Engineer: The target is the galactitol-specific IIB component of a gammaproteobacterial phosphotransferase system: MKIMAVCGHGIGSSFMMEMNIKKALAKIGVDAEVGHTDLASVTPTDADVFVMAKDIAGSCTIDPDKIIVVKNIISVGEFEEKLTAYFNRA

The starting nanobody is: QVQLVESGGGLVQAGGSLRLSCAVSGRTLSNLIFGWFRQAPGKEREFVAGIDWEFGFTYVADSAKGRFTISRDNAKNSVYLQMDSLKPEDTALYYCAAIDVSDDDYDGGDESFFYWGQGTQVTVSS

Here is the predicted structure of the unmutated complex.
Amino acid sequence: MKIMAVCGHGIGSSFMMEMNIKKALAKIGVDAEVGHTDLASVTPTDADVFVMAKDIAGSCTIDPDKIIVVKNIISVGEFEEKLTAYFNRA
Amino acid sequence: QVQLVESGGGLVQAGGSLRLSCAVSGRTLSNLIFGWFRQAPGKEREFVAGIDWEFGFTYVADSAKGRFTISRDNAKNSVYLQMDSLKPEDTALYYCAAIDVSDDDYDGGDESFFYWGQGTQVTVSS
């Protein structure tokens, strides 16, 4: 499984999101490959799940069922909550 | 409070290596993400590499991939940046920085690192 952070621009956002996704996955016990891209480059085949800030999600054409929206990219707790909810949808 | 003190900078010839250290003191480190940043004169501060304390996950900027390695040492409360194959364009003031990702007190997302060191100079001669 691959999870992709989708960022507007700037390395700081990609770094922070990717780190918090990895930390959250480790805390909830899910194993996945994590990467990052930007909205201009993202394609539906880049990953199984896409994580993005709310302002990015409004411009994204990827299947909403594959998207996780976060409000606060520096809150690892929000990433834990949102990822747990996503994986419990089986 | 978290305090960060950088060391290990200096003058080195192109192709050489340096190891930067960031001594960390303060409260619990497990919720901190650390980054190395650099700023050359007349340029904006640029992210180089990052590591989380708890799990040791790393992230290296494209400009440094394959040449720089970030690590941490729990026993010494330190973060390191191993810089190999140095180029003149790596010349900059290097900063260690940290942010606490457990803090739910933020009213909105703030991407800025909260804690910053004073910086250590790296100069790469041709």
């Amino acid at each position: 499984m691959k999870i992709m952070a989708v960022c507007g621009h700037g390395i700081g956002s990609s770094f922070m999101m990717e780190m918090n996704i990895k930390k959250a996955l480790a805390k909830i016990g899910v194993d996945a490959e994590v990467g990052h891209t930007d909205l201009a480059s993202v394609t539906p085949t880049d990953a199984d799940v896409f994580v993005m800030a709310k302002d990015i999600a409004g411009s994204c054409t990827i299947d909403p069922d594959k998207i996780i929206v976060v409000k606060n990219i520096i809150s690892v707790g929000e990433f834990e909550e949102k990822l747990t909810a996503y994986f419990n949808r089986a | 409070q978290v305090q960060l003190v950088e060391s290990g900078g200096g003058l080195v010839q192109a192709g050489g290596s340096l190891r930067l250290s960031c001594a960390v003191s303060g409260r619990t480190l497990s919720n901190l993400i650390f980054g190395w940043f650099r700023q050359a004169p007349g340029k904006e501060r640029e992210f180089v590499a990052g590591i989380d304390w708890e799990f040791g996950f790393t992230y290296v900027a494209d400009s440094a991939k394959g040449r720089f390695t970030i690590s941490r040492d729990n026993a010494k409360n330190s973060v390191y940046l191993q810089m190999d194959s140095l180029k003149p364009e790596d010349t900059a003031l290097y900063y260690c920085a940290a942010i606490d990702v457990s803090d739910d007190d933020y009213d909105g997302g703030d991407e800025s690192f909260f804690y910053w060191g004073q910086g250590t100079q790296v100069t790469v001669s041709s």

Where does it sit?

Analyst: Against a target helix running through Phe15, Met19, Lys23 and Lys27, and loops carrying Ile11 and Ile74. Numbering is sequential along each chain, with no antibody scheme. Every structure and effect here is predicted, and none is measured.

Engineer: The first step is Asp52 to Asn and Phe55 to Leu, in the binder's CDR2. Asp52 contacts target Met19 and forms a salt bridge with Lys23; Phe55 lies against Lys23, Ala26 and Lys27. Is binding predicted to strengthen or weaken?

Analyst: Predicted to weaken greatly, with no reliable pose. Asn lacks the charge and Leu the broad ring; either loss could matter.

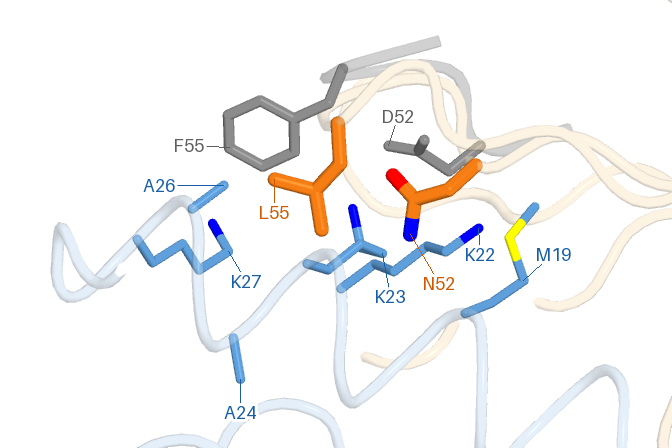
Asp52 to Asn and Phe55 to Leu overlaid on the starting pose near target Lys23 and Lys27, with old side chains gray, new ones orange and target residues blue. Only one of the repeated predictions is pictured each time, with dashes for its possible hydrogen bonds; the text goes by what most predictions agree on, which may be fewer bonds.

Engineer: Next, binder Thr58 to Val and Tyr106 to Asp. Thr58 grazes target Met19 and Lys22; Tyr106 rests on Ile74. Is association disrupted?

Analyst: No, predicted association is essentially unaffected. Val58 stays peripheral and Asp106 only brushes Asn72, so the ring at 106 seems dispensable here.

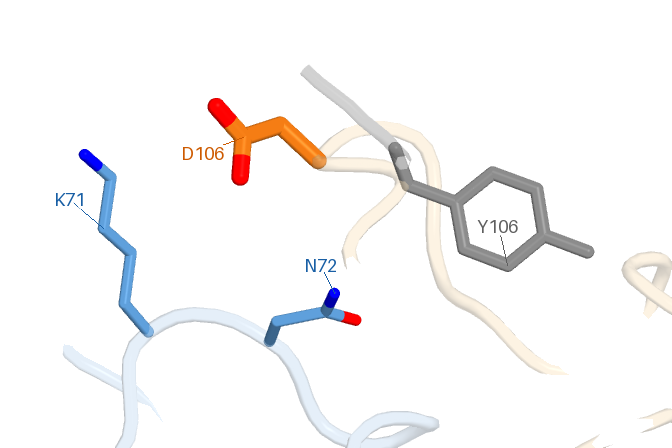
Tyr106 to Asp near target Lys71 and Asn72, with the old binder overlaid on the new pose.

Engineer: Binder Ile33 to Trp and Phe57 to Tyr. Ile33, in CDR1, contacts target Phe15, Met19 and Lys23; Phe57 covers Lys22, Lys23 and Ala26. Does this variant hold on more tightly?

Analyst: Seemingly not; its predicted grip loosens sharply, leaving no dependable pose. Trp may crowd the helix, or Tyr's hydroxyl may fit poorly.

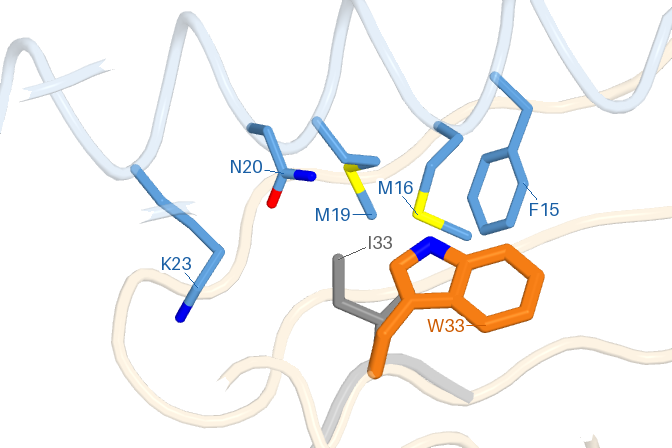
Ile33 to Trp overlaid on the starting pose near target Phe15, Met19 and Lys23.

Engineer: Binder Phe57 to Tyr again, with Tyr59 to Asn. Tyr59 touches target Phe15 and Glu18 and hydrogen-bonds to His36. Stronger or weaker?

Analyst: Predicted to be much weaker, without a settled pose. Asn is probably too short to replace those contacts, though Tyr57 is now common to two setbacks.

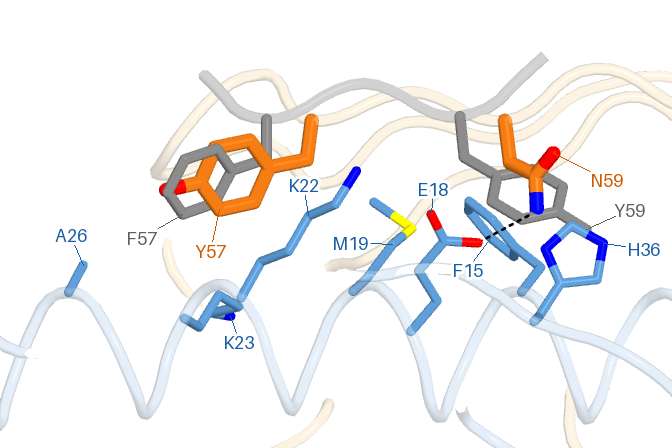
Phe57 to Tyr and Tyr59 to Asn near target Phe15, Lys22 and His36.

Engineer: Do binder Phe57 to Arg and Thr58 to Arg disrupt association? Both sit by target Lys22, Thr58 only marginally.

Analyst: Yes, severely in the prediction, and no clear pose emerges. Two positive charges beside target lysines plausibly cause repulsion, and a ring is lost too.

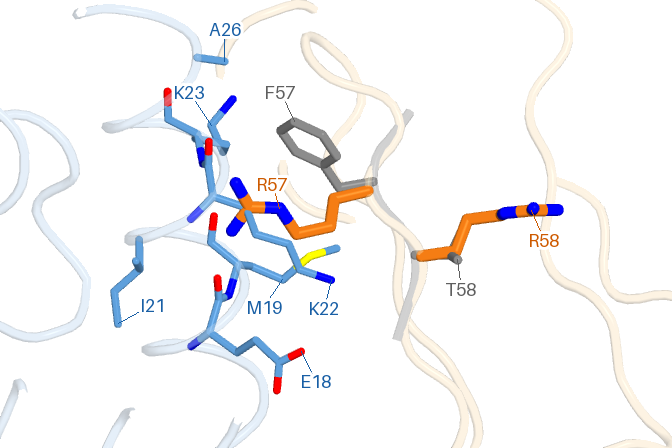
Phe57 to Arg and Thr58 to Arg overlaid on the starting pose near target Lys22 and Lys23.

Engineer: In the binder's CDR3, Val101 to Thr and Asp110 to Ser. Val101 contacts target Ile74 and Val76, with a backbone hydrogen bond to Val76; Asp110 skims Ile74. A tighter hold?

Analyst: Seemingly not; the predicted grip stays similar. Ser110 makes no lasting contact. Thr101 gives up Ile74 but keeps both Val76 interactions, probably because it is shaped like Val.

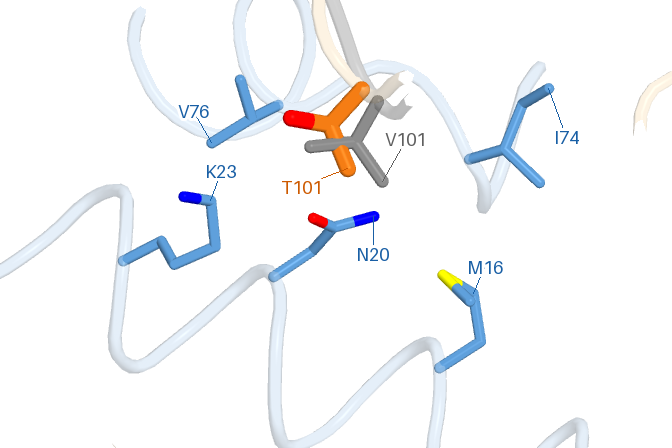
Val101 to Thr near target Ile74 and Val76.

Engineer: Now binder Ile33 to Leu with Val101 to Thr. Ile33 still faces target Phe15, Met19 and Lys23, and Val101 faces Ile74 and Val76. Does binding strengthen or weaken?

Analyst: It is predicted to strengthen, and this becomes the baseline. Leu33 contacts Phe15 and Met19, and Thr101 retains Val76. Binder framework residues Phe37 and Arg45 now reach target Ile11, while Phe57 adds Met19. Leu's different branching may let the nanobody settle closer, but neither mutation appears alone.

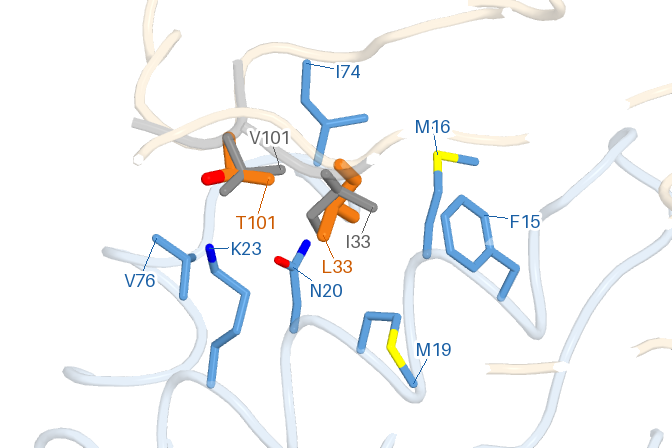
Ile33 to Leu and Val101 to Thr near target Phe15, Met19 and Val76.

Engineer: From there, binder Gly50 to Glu and Asp52 to Lys. Gly50 just grazes target Phe15; Asp52 pairs with Lys23. Is association disrupted?

Analyst: Yes, the prediction shows heavy disruption and no credible pose. Lys52 would repel its former partner, and Glu50 puts bulk and charge beside a hydrophobic ring.

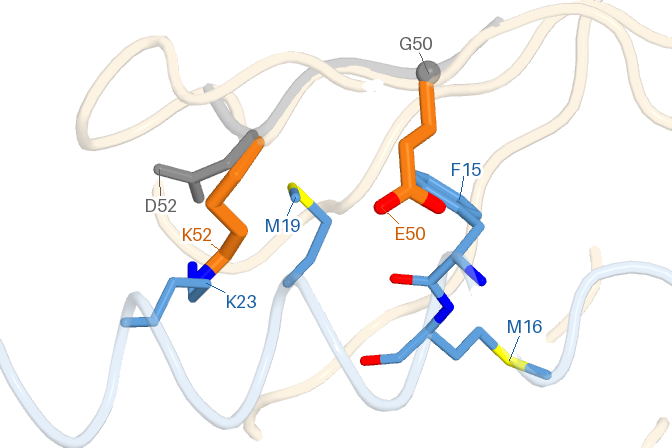
Gly50 to Glu and Asp52 to Lys overlaid on the baseline pose near target Phe15 and Lys23.

Engineer: Binder Phe55 to Asp and Thr101 to Met. Phe55 spans target Lys23, Ala26 and Lys27; Thr101 adjoins Val76. Does it hold more tightly?

Analyst: Seemingly not; the modelled grip is far looser and the pose uncertain. Asp might attract lysines but cannot cover their hydrocarbon stems as a ring does. Met may also be too long for its place.

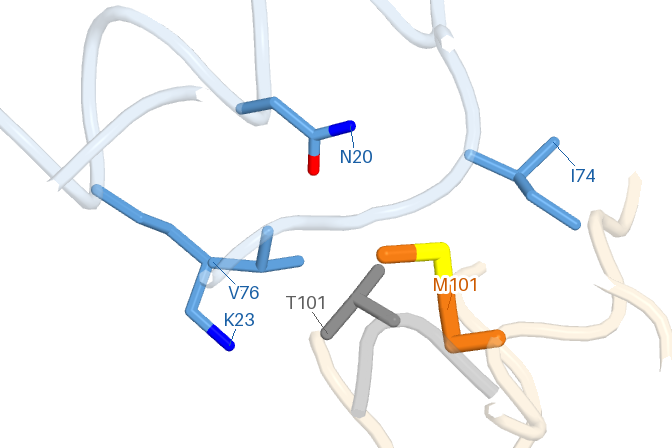
Thr101 to Met near target Ile74 and Val76.

Engineer: What about binder Gly50 to Ala, next to target Phe15, with Phe55 to Val, over Ala26 and the lysines? Stronger or weaker?

Analyst: Predicted to be far weaker, with no trustworthy pose. Val offers less surface than Phe, and even a methyl group at 50 might crowd Phe15.

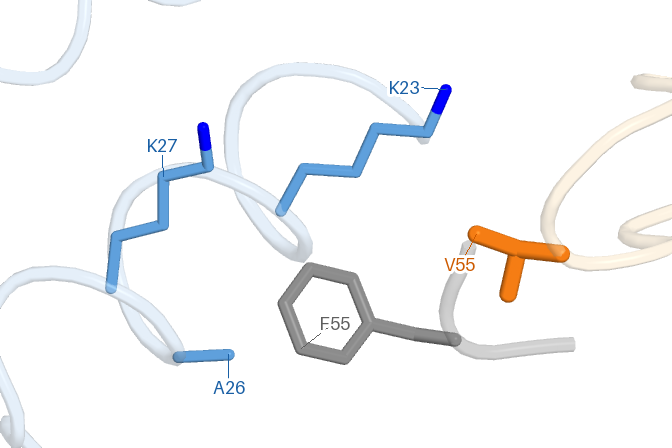
Phe55 to Val near target Lys23, Ala26 and Lys27.

Engineer: Binder Phe55 to Val again, with Ile99 to Met. Ile99 sits against target Met16 and Ile74. Does that disrupt association?

Analyst: Yes, predicted association suffers badly, and placement is unresolved. Losing the ring at 55 is a recurring suspect, so this says little about Met99.

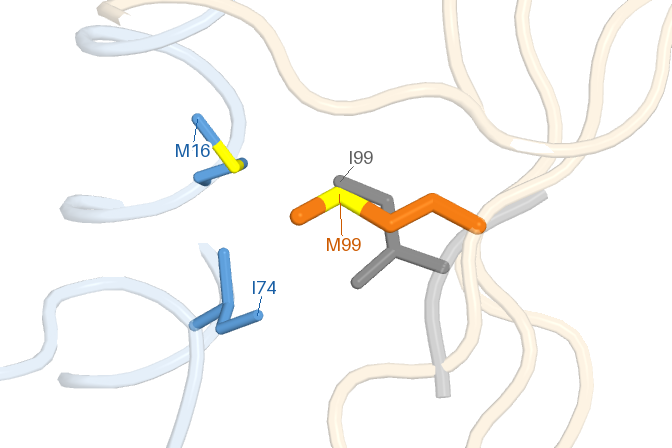
Ile99 to Met near target Met16 and Ile74.

Engineer: In the binder's CDR1, Ser30 to Gly and Phe34 to Leu. They lightly touch target Lys23 and Phe15, respectively. Is the hold tighter?

Analyst: Seemingly not; the computed grip is about the same. Both contacts stay faint, suggesting that these side chains contribute little to the interface.

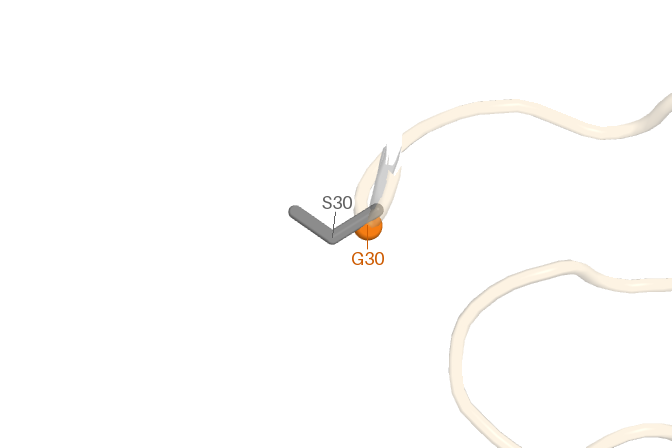
Ser30 to Gly, with no target residue near enough to draw.

Engineer: Binder Gly50 to Ser, beside target Phe15, and Glu111 to Ser, where Glu rests on Ile11. Does binding strengthen or weaken?

Analyst: Predicted to weaken markedly, with no convincing pose. Any side chain at 50 may be too much, although shortening Glu111 could also cost the Ile11 contact.

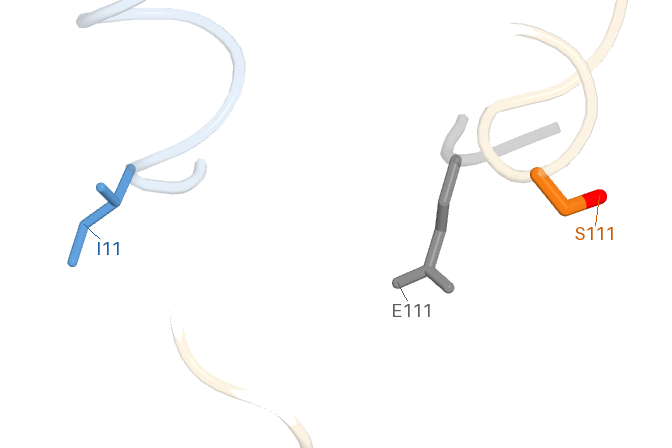
Glu111 to Ser near target Ile11.

Engineer: Binder Leu33 to Phe and Asp104 to Tyr. Leu33 contacts target Phe15 and Met19; Asp104 hydrogen-bonds to Ser75. Is association disrupted?

Analyst: Yes, it is predicted to be severely disrupted, with no firm pose. Like Trp, Phe may be too bulky at 33, and Tyr104 may forfeit the hydrogen bond.

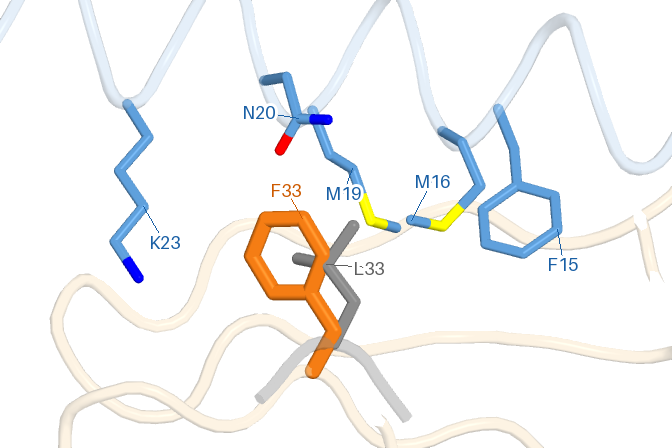
Leu33 to Phe near target Phe15, Met19 and Lys23.

Engineer: Binder Asp52 to Val and Tyr106 to Asn. Asp52 pairs with target Lys23; Tyr106 now touches Asn72 and Ile74. A tighter hold?

Analyst: Seemingly not; the predicted grip loosens drastically and the pose is undefined. Since 106 tolerated Asp earlier, the missing salt bridge is the likelier cause.

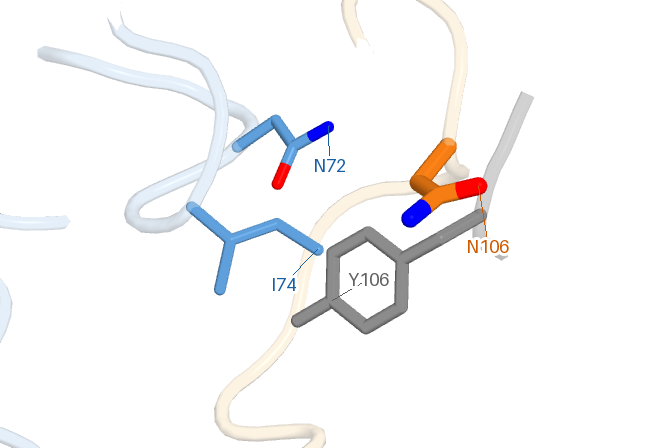
Tyr106 to Asn near target Asn72 and Ile74.

Engineer: Binder Asp103 to Asn and Phe113 to Ser. Asp103 brushes target Asn72 and Ile74; Phe113 lies on Met16 and Ile74 in this baseline. Stronger or weaker?

Analyst: Predicted to be stronger, and both mutations join the baseline. Asn103 contacts Ile74 and makes a hydrogen bond, involving backbone, with Asn72. Ser113 has no lasting contact, but binder Leu33 gains target Met16 and Ile99 gains Phe15. Neutral Asn may suit hydrophobic Ile74 better, and removing the ring may make room for repacking; their shares cannot be separated.

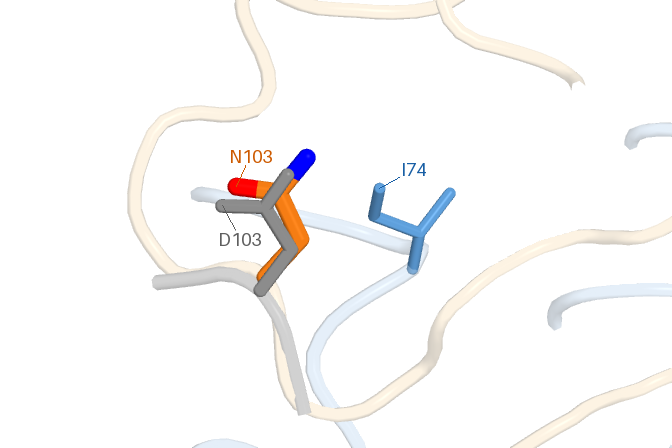
Asp103 to Asn near target Ile74.

Engineer: Binder Asp107 to Glu and Gly109 to Leu. Neither original residue consistently touches the target. Do they disrupt association?

Analyst: No, predicted association hardly changes, and the baseline stays. Glu107 remains out of contact. Leu109 reaches target Ser13, Met16, Ile73 and Ile74, and binder Tyr106 adds Lys71 and Ile73. However, binder Ile99 loses Phe15, Asn103 loses Ile74 and Phe114 loses Met16, so the gains and losses may cancel.

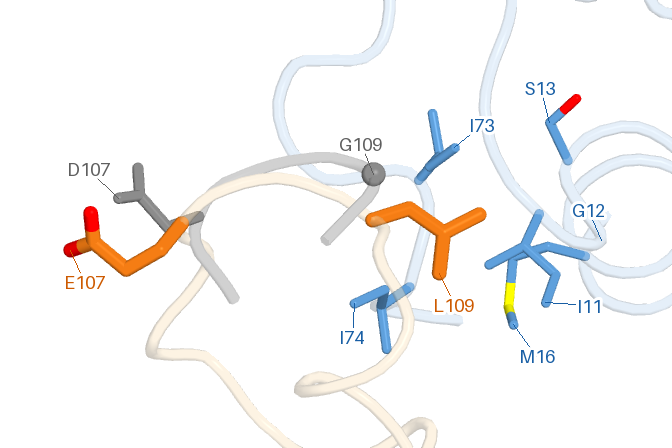
Asp107 to Glu and Gly109 to Leu near target Ser13, Met16 and Ile74.

Engineer: Binder Asp52 to Ser and Phe57 to Met. Asp52 pairs with target Lys23; Phe57 covers Met19, Lys22, Lys23 and Ala26. Does it hold more tightly?

Analyst: Seemingly not; the modelled grip is much looser, without a reliable pose. Ser cannot form the salt bridge, and flexible Met may poorly replace a flat ring.

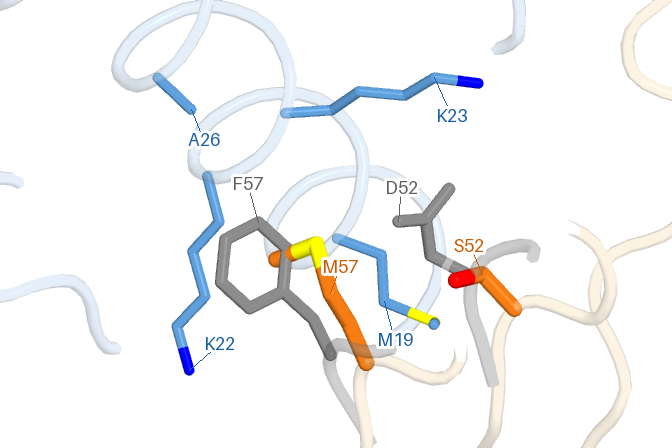
Asp52 to Ser and Phe57 to Met near target Met19, Lys23 and Ala26.

Engineer: Which design comes out best overall?

Analyst: The one carrying Ile33 to Leu, Val101 to Thr, Asp103 to Asn and Phe113 to Ser. It is predicted to bind better than the start, with moderate confidence in its interface: QVQLVESGGGLVQAGGSLRLSCAVSGRTLSNLLFGWFRQAPGKEREFVAGIDWEFGFTYVADSAKGRFTISRDNAKNSVYLQMDSLKPEDTALYYCAAIDTSNDDYDGGDESSFYWGQGTQVTVSS

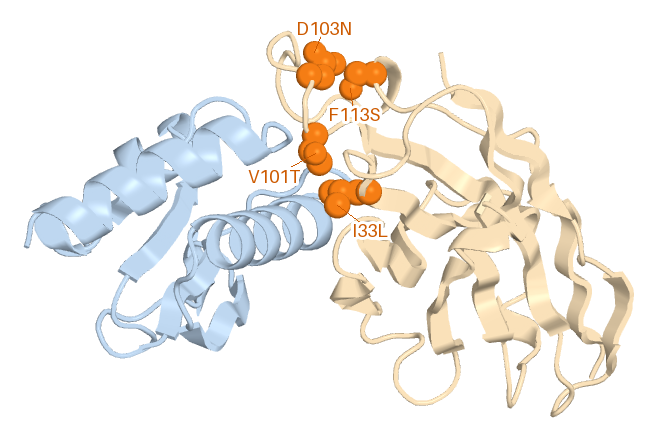
The whole final complex, with the target pale blue, the binder pale orange and side chains that differ from the start as orange spheres.

Engineer: So what does this target want from a binder?

Analyst: Along the helix, the predictions favor binder Leu33 against target Phe15, Met16 and Met19, with Gly50 leaving room beside Phe15. They favor acidic Asp52 and Glu54 facing the Lys23 and Lys27 patch, Phe55 and Phe57 covering the helix around Ala26, and Tyr59 reaching His36.

At the target's loops, they favor hydrophobic Ile99 against Ile74, compact Thr or Val at 101 beside Val76, neutral Asn103 by Asn72 alongside a small residue at 113, and Asp104 bonding to Ser75. Binder Phe37, Arg45 and Glu111 contact target Ile11.

The mutations all come in pairs, so individual preferences are inferences. Still, the predictions argue against aromatics at 33, side chains at 50, losing the charge at 52, replacing Phe at 55 or 57, and putting positive charge near the target's lysines.